Side-chain edits in a nanobody against a glyoxalase-related protein

The target was a glyoxalase-related protein domain-containing protein from Enterobacterales.

Target sequence: MSHTENNDNLLCTRIEALKLTAVQDSIKQVITGFVVEGQLDITQLKLHAHLLRKKLQAEGTTLKTTHAQELVACKHGFRNWQAAIVGLKP

Starting nanobody, numbered sequentially rather than by an antibody scheme: EVQLVESGGGVVQPGGSLRLSCAASGFTISDYVMYWYRQAAGIERELIATIFSPNSKAYVDSVKGRFTISRDNSENTMYLQMNSLRAEDTGLYYCARDKGPGSLDAYWGQGTLVTVSS

Here is the predicted structure of the unmutated complex.
Amino acid sequence: MSHTENNDNLLCTRIEALKLTAVQDSIKQVITGFVVEGQLDITQLKLHAHLLRKKLQAEGTTLKTTHAQELVACKHGFRNWQAAIVGLKP
Amino acid sequence: EVQLVESGGGVVQPGGSLRLSCAASGFTISDYVMYWYRQAAGIERELIATIFSPNSKAYVDSVKGRFTISRDNSENTMYLQMNSLRAEDTGLYYCARDKGPGSLDAYWGQGTLVTVSS
């Protein structure tokens, strides 16, 4: 099973846990619509979360920063935001 | 005061290339996340590329592999190299900077027009 398919399962589970199911399709479309380049680090995850928030806000959906960070962590294969912080070096 | 001035737009045939510039003043470009947006007639502005400090980049799928964002900190200028242009790339191209950390509001340039036409 590819890394991307496993990450999609993590993302869907986190969306449900954060009680964001009503906007699940928008989240999935927007979060996958950007390709982030460069060495993966926590700064890039923070930027990806910011991009998710900007695009969703433009579509009329407000997403808290902490929720966006959790979702982006899952998109990149981490169980949650804290795991991403621990797993990525400064 | 913050100013962003785009240039380099023009008319080009499909498959052609253009390089857009965004000259920034009133701030140091390397201190901020910078963006390129485009707007086709009758639709909302679309974020297409972003560049982070320290030079990490993100693109929407429709331009990935064809467009390259970059910046020259000594010239305080951001660039968008656009290759393999298609008719659907026609539009007004803007550069932008967030108004502050975590802000969803932006400073905008006035835009530069790109027309891809045979």

All structures and outcomes described here were computed, and none was measured.

The first variant changed S to D at position 56, in the binder's CDR2, and the predicted effect on binding was very unfavorable. S56 had only grazed the target's Q44, and with aspartate there the nanobody could not be placed reliably. The target's acidic E37 and D41 lay nearby, so charge repulsion was a plausible cause.

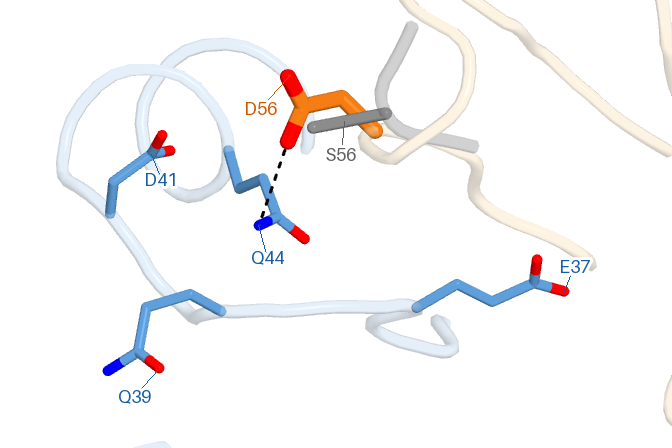
S to D at position 56 near target E37, Q39, D41 and Q44, with the old side chain gray, the new one orange and target residues blue. The close-ups each come from a single predicted structure, whose polar contacts are dashed; only those that persist from model to model count as bonds in the text.

What D to F at position 98 and L to V at position 104 together produced was much weaker predicted binding. In CDR3, D98 had made a hydrogen bond to the target's H50 and a salt bridge to its K54, while L104 had rested against target R53, K54 and Q57. No dependable model of the complex emerged. Phenylalanine could replace neither polar bond and valine had less reach than leucine, so either edit might have contributed.

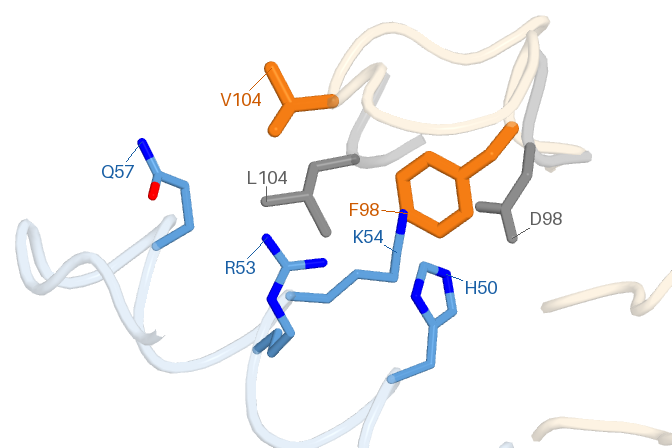
D to F at position 98 and L to V at position 104, overlaid on the earlier pose, with target H50, R53, K54 and Q57.

D to G at position 98, made alone in the starting design, was predicted to weaken binding greatly. Glycine removed the carboxylate that had engaged the target's H50 and K54, and the binder's placement became uncertain. Since no bulk was added, the lost polar bonds were a likely cause, although glycine might also have loosened the loop.

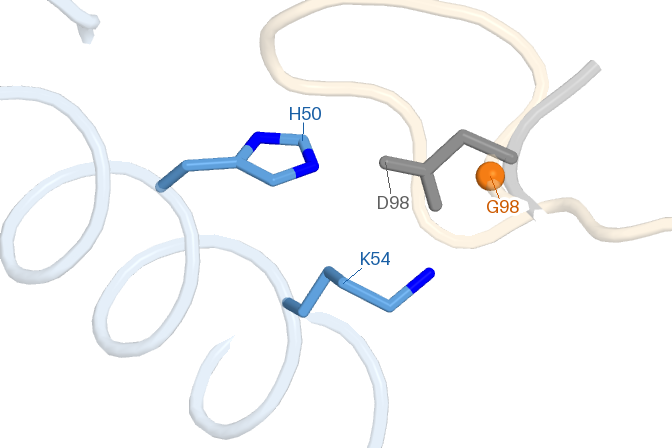
D to G at position 98, overlaid on the earlier pose, with target H50 and K54.

For K to W at position 57 with Y to I at position 59, the computed effect on binding was unfavorable. These CDR2 residues had paired backbone to backbone with a target strand, K57 with its E37 and Y59 with its V35, and Y59 had also leaned on E37. The variant had no well-defined binding geometry. Side chains can influence such pairing by shaping the backbone, but the two edits could not be judged separately.

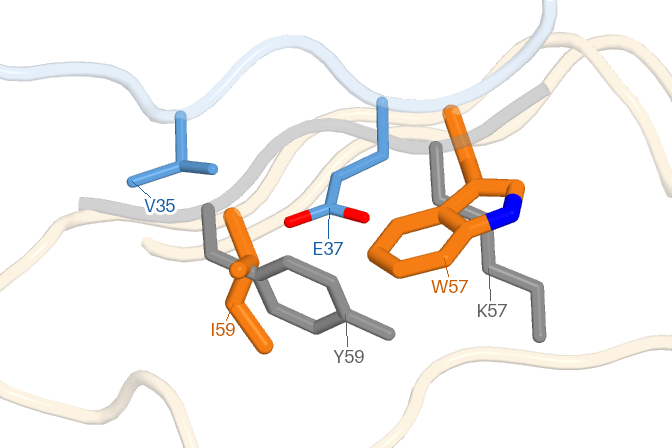
K to W at position 57 and Y to I at position 59, with target V35 and E37.

Changing P to S at position 54 produced much weaker modelled binding. This CDR2 proline had made no consistent contact with the target, yet the variant could not be positioned with confidence. Contacts did not explain the result, though proline's rigid ring may have held the loop in a useful shape.

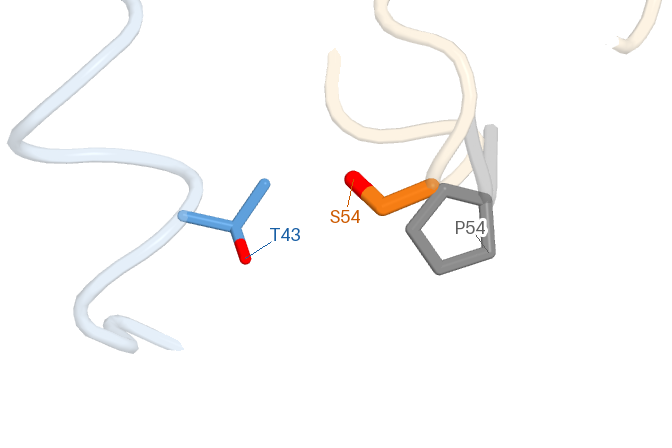
P to S at position 54, overlaid on the earlier pose, with target T43.

In the calculations, L to G at position 104 was predicted to weaken binding sharply. The leucine had lain against R53, K54 and Q57 on a target helix, and without it no reliable arrangement was found. Those polar residues have nonpolar stems, which a leucine can cover and a glycine cannot, so lost packing probably mattered.

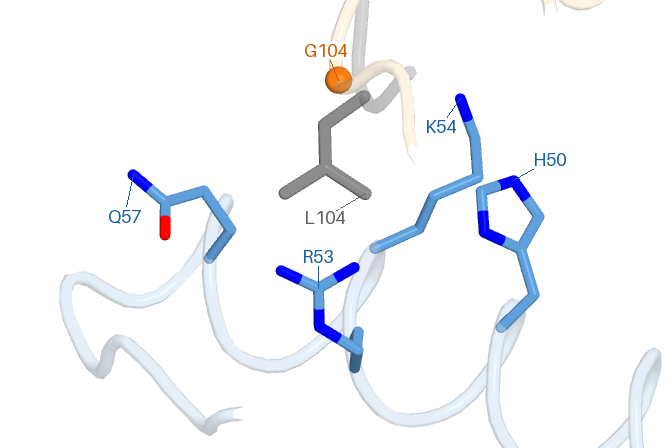
L to G at position 104, overlaid on the earlier pose, with target H50, R53, K54 and Q57.

For Y to D at position 59, the expected effect on binding was strongly unfavorable. The tyrosine had bonded through its backbone to target V35 and pressed against target E37, whereas the variant's contacts could not be assigned. Aspartate presumably did harm by replacing a broad ring with a negative charge beside a glutamate.

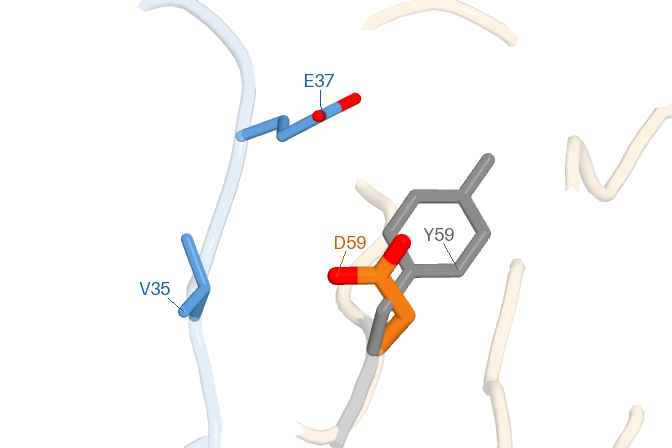
Y to D at position 59, overlaid on the earlier pose, with target V35 and E37.

Combining Y to R at position 35 with A to L at position 58 produced far weaker predicted binding. Y35 in CDR1 had met the target's L51 and K54, and A58 in CDR2 had sat against its V36. The new complex was too uncertain to interpret. Arginine might have repelled K54, or leucine might have crowded the strand pairing. The starting nanobody remained the best design so far.

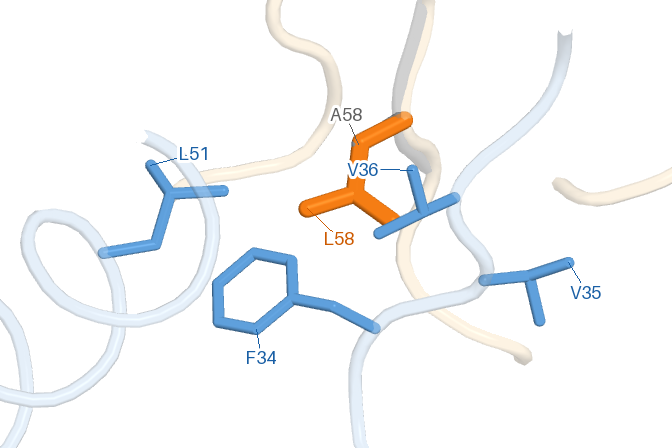
A to L at position 58, overlaid on the earlier pose, with target F34, V35, V36 and L51.

A to S at position 106, in CDR3, was predicted to strengthen binding. Alanine had made no lasting contact, whereas serine formed a hydrogen bond to the target's K54. The hydroxyl apparently gave that lysine another polar partner, alongside the binder's D98, while adding little bulk. This variant became the best design so far, and S106 was carried forward.

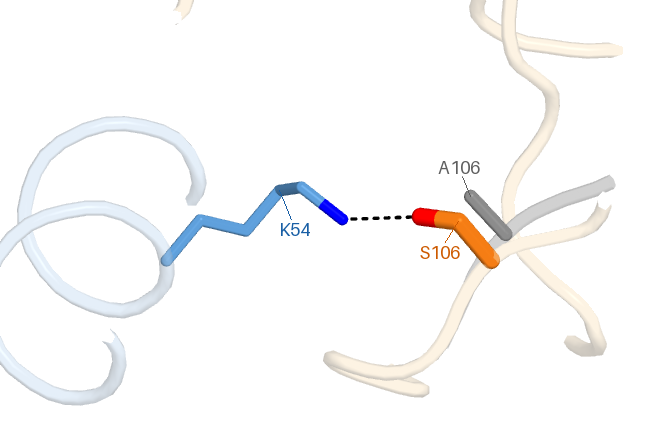
A to S at position 106, with target K54.

For V to F at position 33 with L to Y at position 104, the predicted effect on binding was unfavorable. In CDR1, V33 had only brushed the target's L47, while F33 lay against both that leucine and target H50. Y104 kept the packing against target K54 and Q57 but met R53 through a hydrogen bond instead. These contacts did not explain the decline. One or both rings may have fitted awkwardly, and neither was kept.

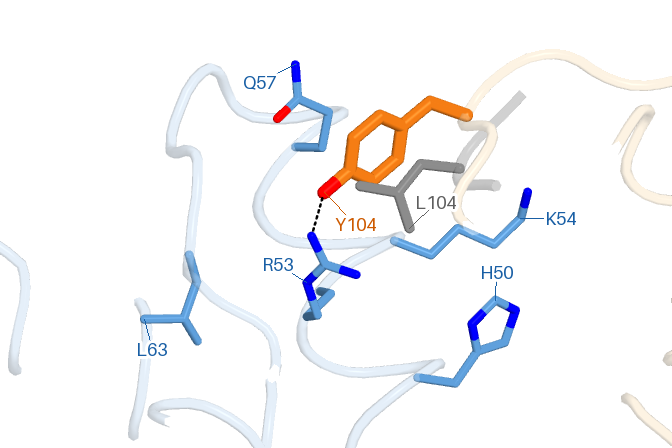
L to Y at position 104, with target H50, R53, K54, Q57 and L63.

What S to E at position 103 and L to V at position 104 produced was weaker computed binding. S103 had lightly touched the target's H50 and K54, and E103 made a backbone hydrogen bond with H50. V104 kept the leucine's three packing partners and added a backbone hydrogen bond with K54. Elsewhere in CDR3, D98 settled against target H50 and G102 gained a backbone hydrogen bond with target R53. The added contacts left the loss unexplained, though a strained loop could have offset them. Both edits were dropped.

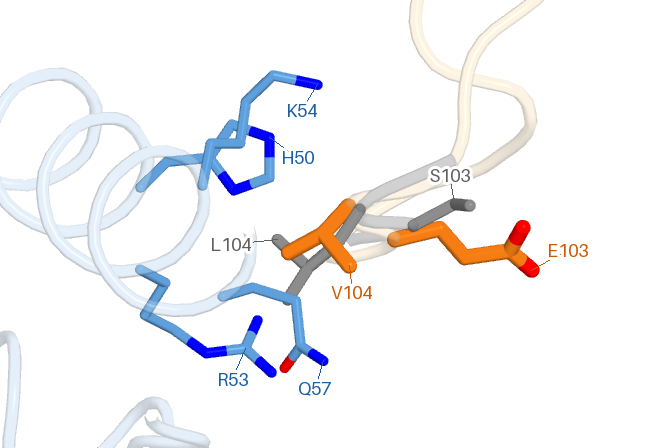
S to E at position 103 and L to V at position 104, with target H50, R53, K54 and Q57.

N to Y at position 55, in CDR2, was predicted to leave binding about unchanged. A backbone hydrogen bond with the target's Q44 gave way to glancing contacts with its E37, G38 and Q44. That bond perhaps contributed little, or the new contacts made up for it. The best design so far retained N55.

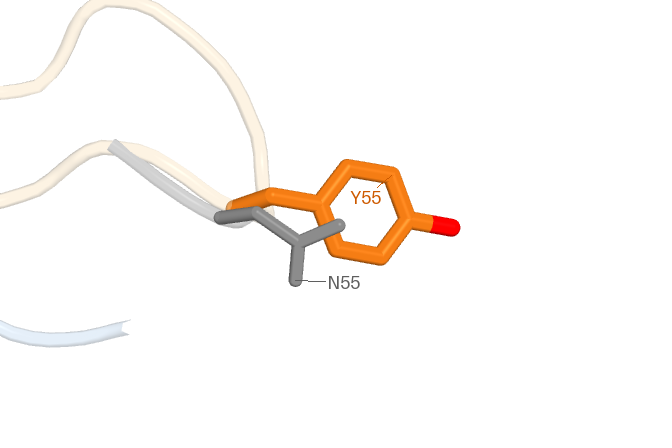
N to Y at position 55, with no target residue near enough to be drawn.

For Y to N at position 59 with D to Y at position 98, the modelled effect on binding was very unfavorable. The edits removed both the ring that had rested on target E37 and the carboxylate that had bonded to target H50 and K54, and no clear binding geometry remained. Either loss might have sufficed, and neither edit was kept.

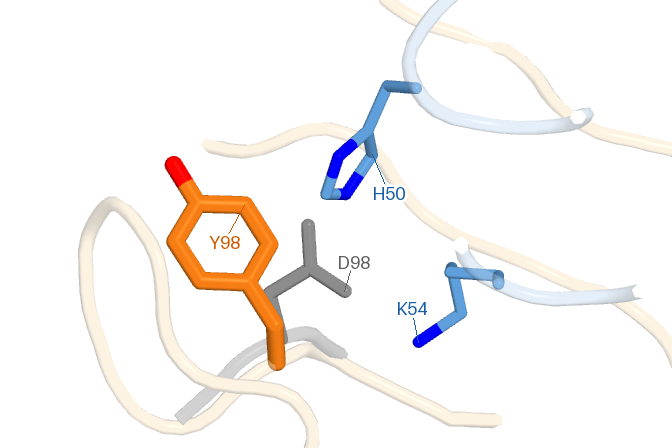
D to Y at position 98, overlaid on the earlier pose, with target H50 and K54.

What T to R at position 50 and K to Y at position 57 produced was far weaker predicted binding. In CDR2, T50 had nestled against the target's L47 and L51, and K57 had paired with the backbone of its E37. The variant gave no trustworthy placement. A long, charged arginine seemed ill suited to two leucines, but the tyrosine could also have been responsible. The best design so far stayed as it was.

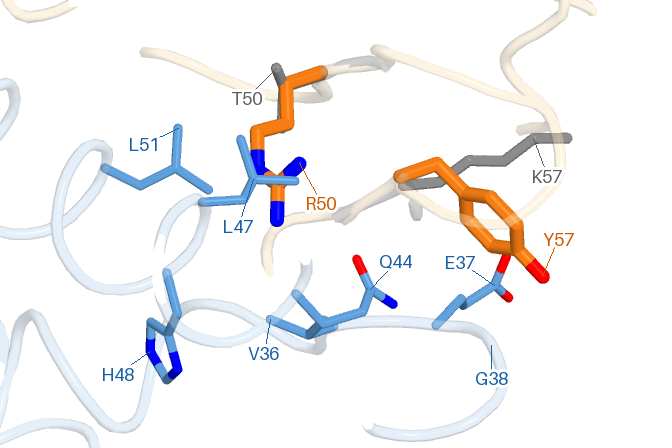
T to R at position 50 and K to Y at position 57, overlaid on the earlier pose, with target V36, E37, G38, Q44, L47, H48 and L51.

S to L at position 56 was predicted to strengthen binding greatly. Serine had only skimmed the target's T43, Q44 and L47, whereas leucine packed against all three. The binder's T50 lost its contact with target L47, and its N55 lost the backbone bond with target Q44, but covering this helical patch apparently outweighed both. Together with the aspartate result, this suggested a preference for nonpolar bulk. L56 joined S106 in the best design so far.

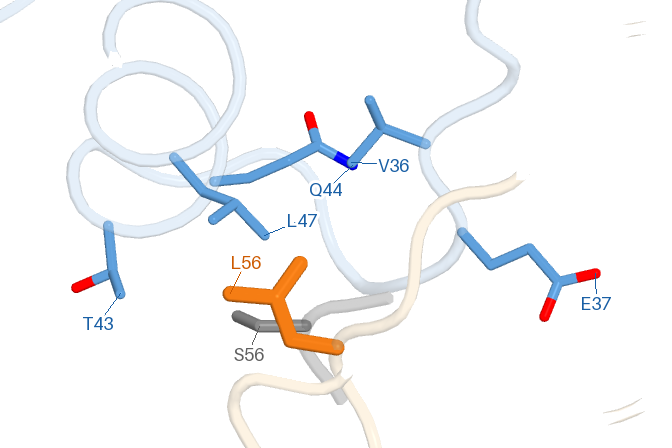
S to L at position 56, with target V36, E37, T43, Q44 and L47.

For S to Y at position 106, the computed effect on binding was strongly unfavorable. Tyrosine lay against the target's K54 but lost serine's hydrogen bond to it, while the binder's S103 gained a backbone hydrogen bond with that lysine. Since serine had also outranked alanine, the site seemed to favor a hydroxyl on a short side chain, and S106 stayed.

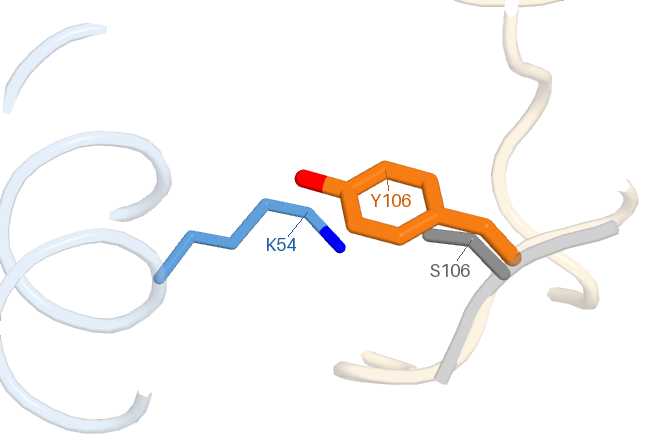
S to Y at position 106, with target K54.

Combining F to L at position 52 with G to S at position 100 produced tighter predicted binding. In CDR2, F52 had rested on the target's T43, while L52 only grazed its T43 and L47. Position 100, in CDR3, made no consistent contact before or after. The contacts did not explain the gain, and neither edit could be credited alone. Both were kept.

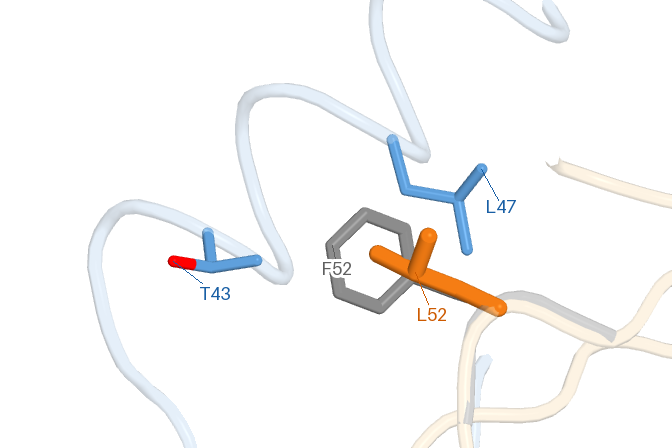
F to L at position 52, with target T43 and L47.

The best design overall carried L52, L56, S100 and S106, and its predicted binding ranked far above that of the start, with a confidently modelled interface.

Final sequence: EVQLVESGGGVVQPGGSLRLSCAASGFTISDYVMYWYRQAAGIERELIATILSPNLKAYVDSVKGRFTISRDNSENTMYLQMNSLRAEDTGLYYCARDKSPGSLDSYWGQGTLVTVSS

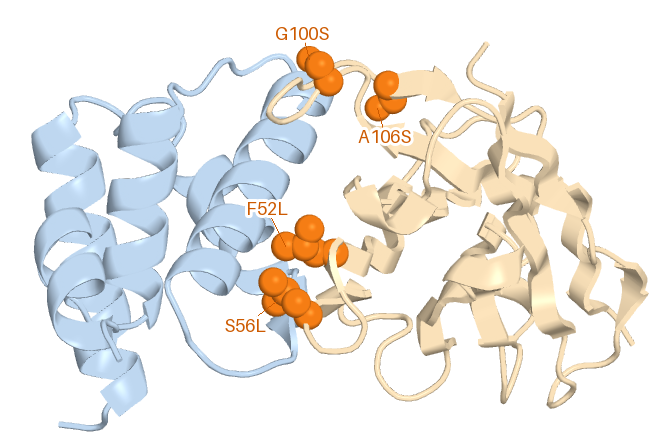
The whole final complex, with the target pale blue, the binder pale orange and the side chains that differ from the start as orange spheres.

Along the target's G33 to E37, the predictions favored backbone pairing by the binder's K57, Y59 and D61. They favored keeping tyrosine at 59, and alanine at 58 also survived, though it was changed only in a pair. The binder's framework supported this stretch, with L47 and V60 against target F34 and K64 in a salt bridge with target E37, but those positions were never varied.

On the target's helical surface, the predictions favored leucine at binder position 56 against T43, Q44 and L47, and leucine at 104 against R53, K54 and Q57, with the binder's V33, Y35 and T50 packing between them. Target K54 was best served by an aspartate at 98, which also bonded to target H50, and a small hydroxyl side chain at 106. Proline at 54 was preferred to serine, and L52 and S100 were favored as a pair. The predictions argued against aspartate at 56 or 59, losing the carboxylate at 98, removing the side chain at 104, and placing a bulky ring at 106.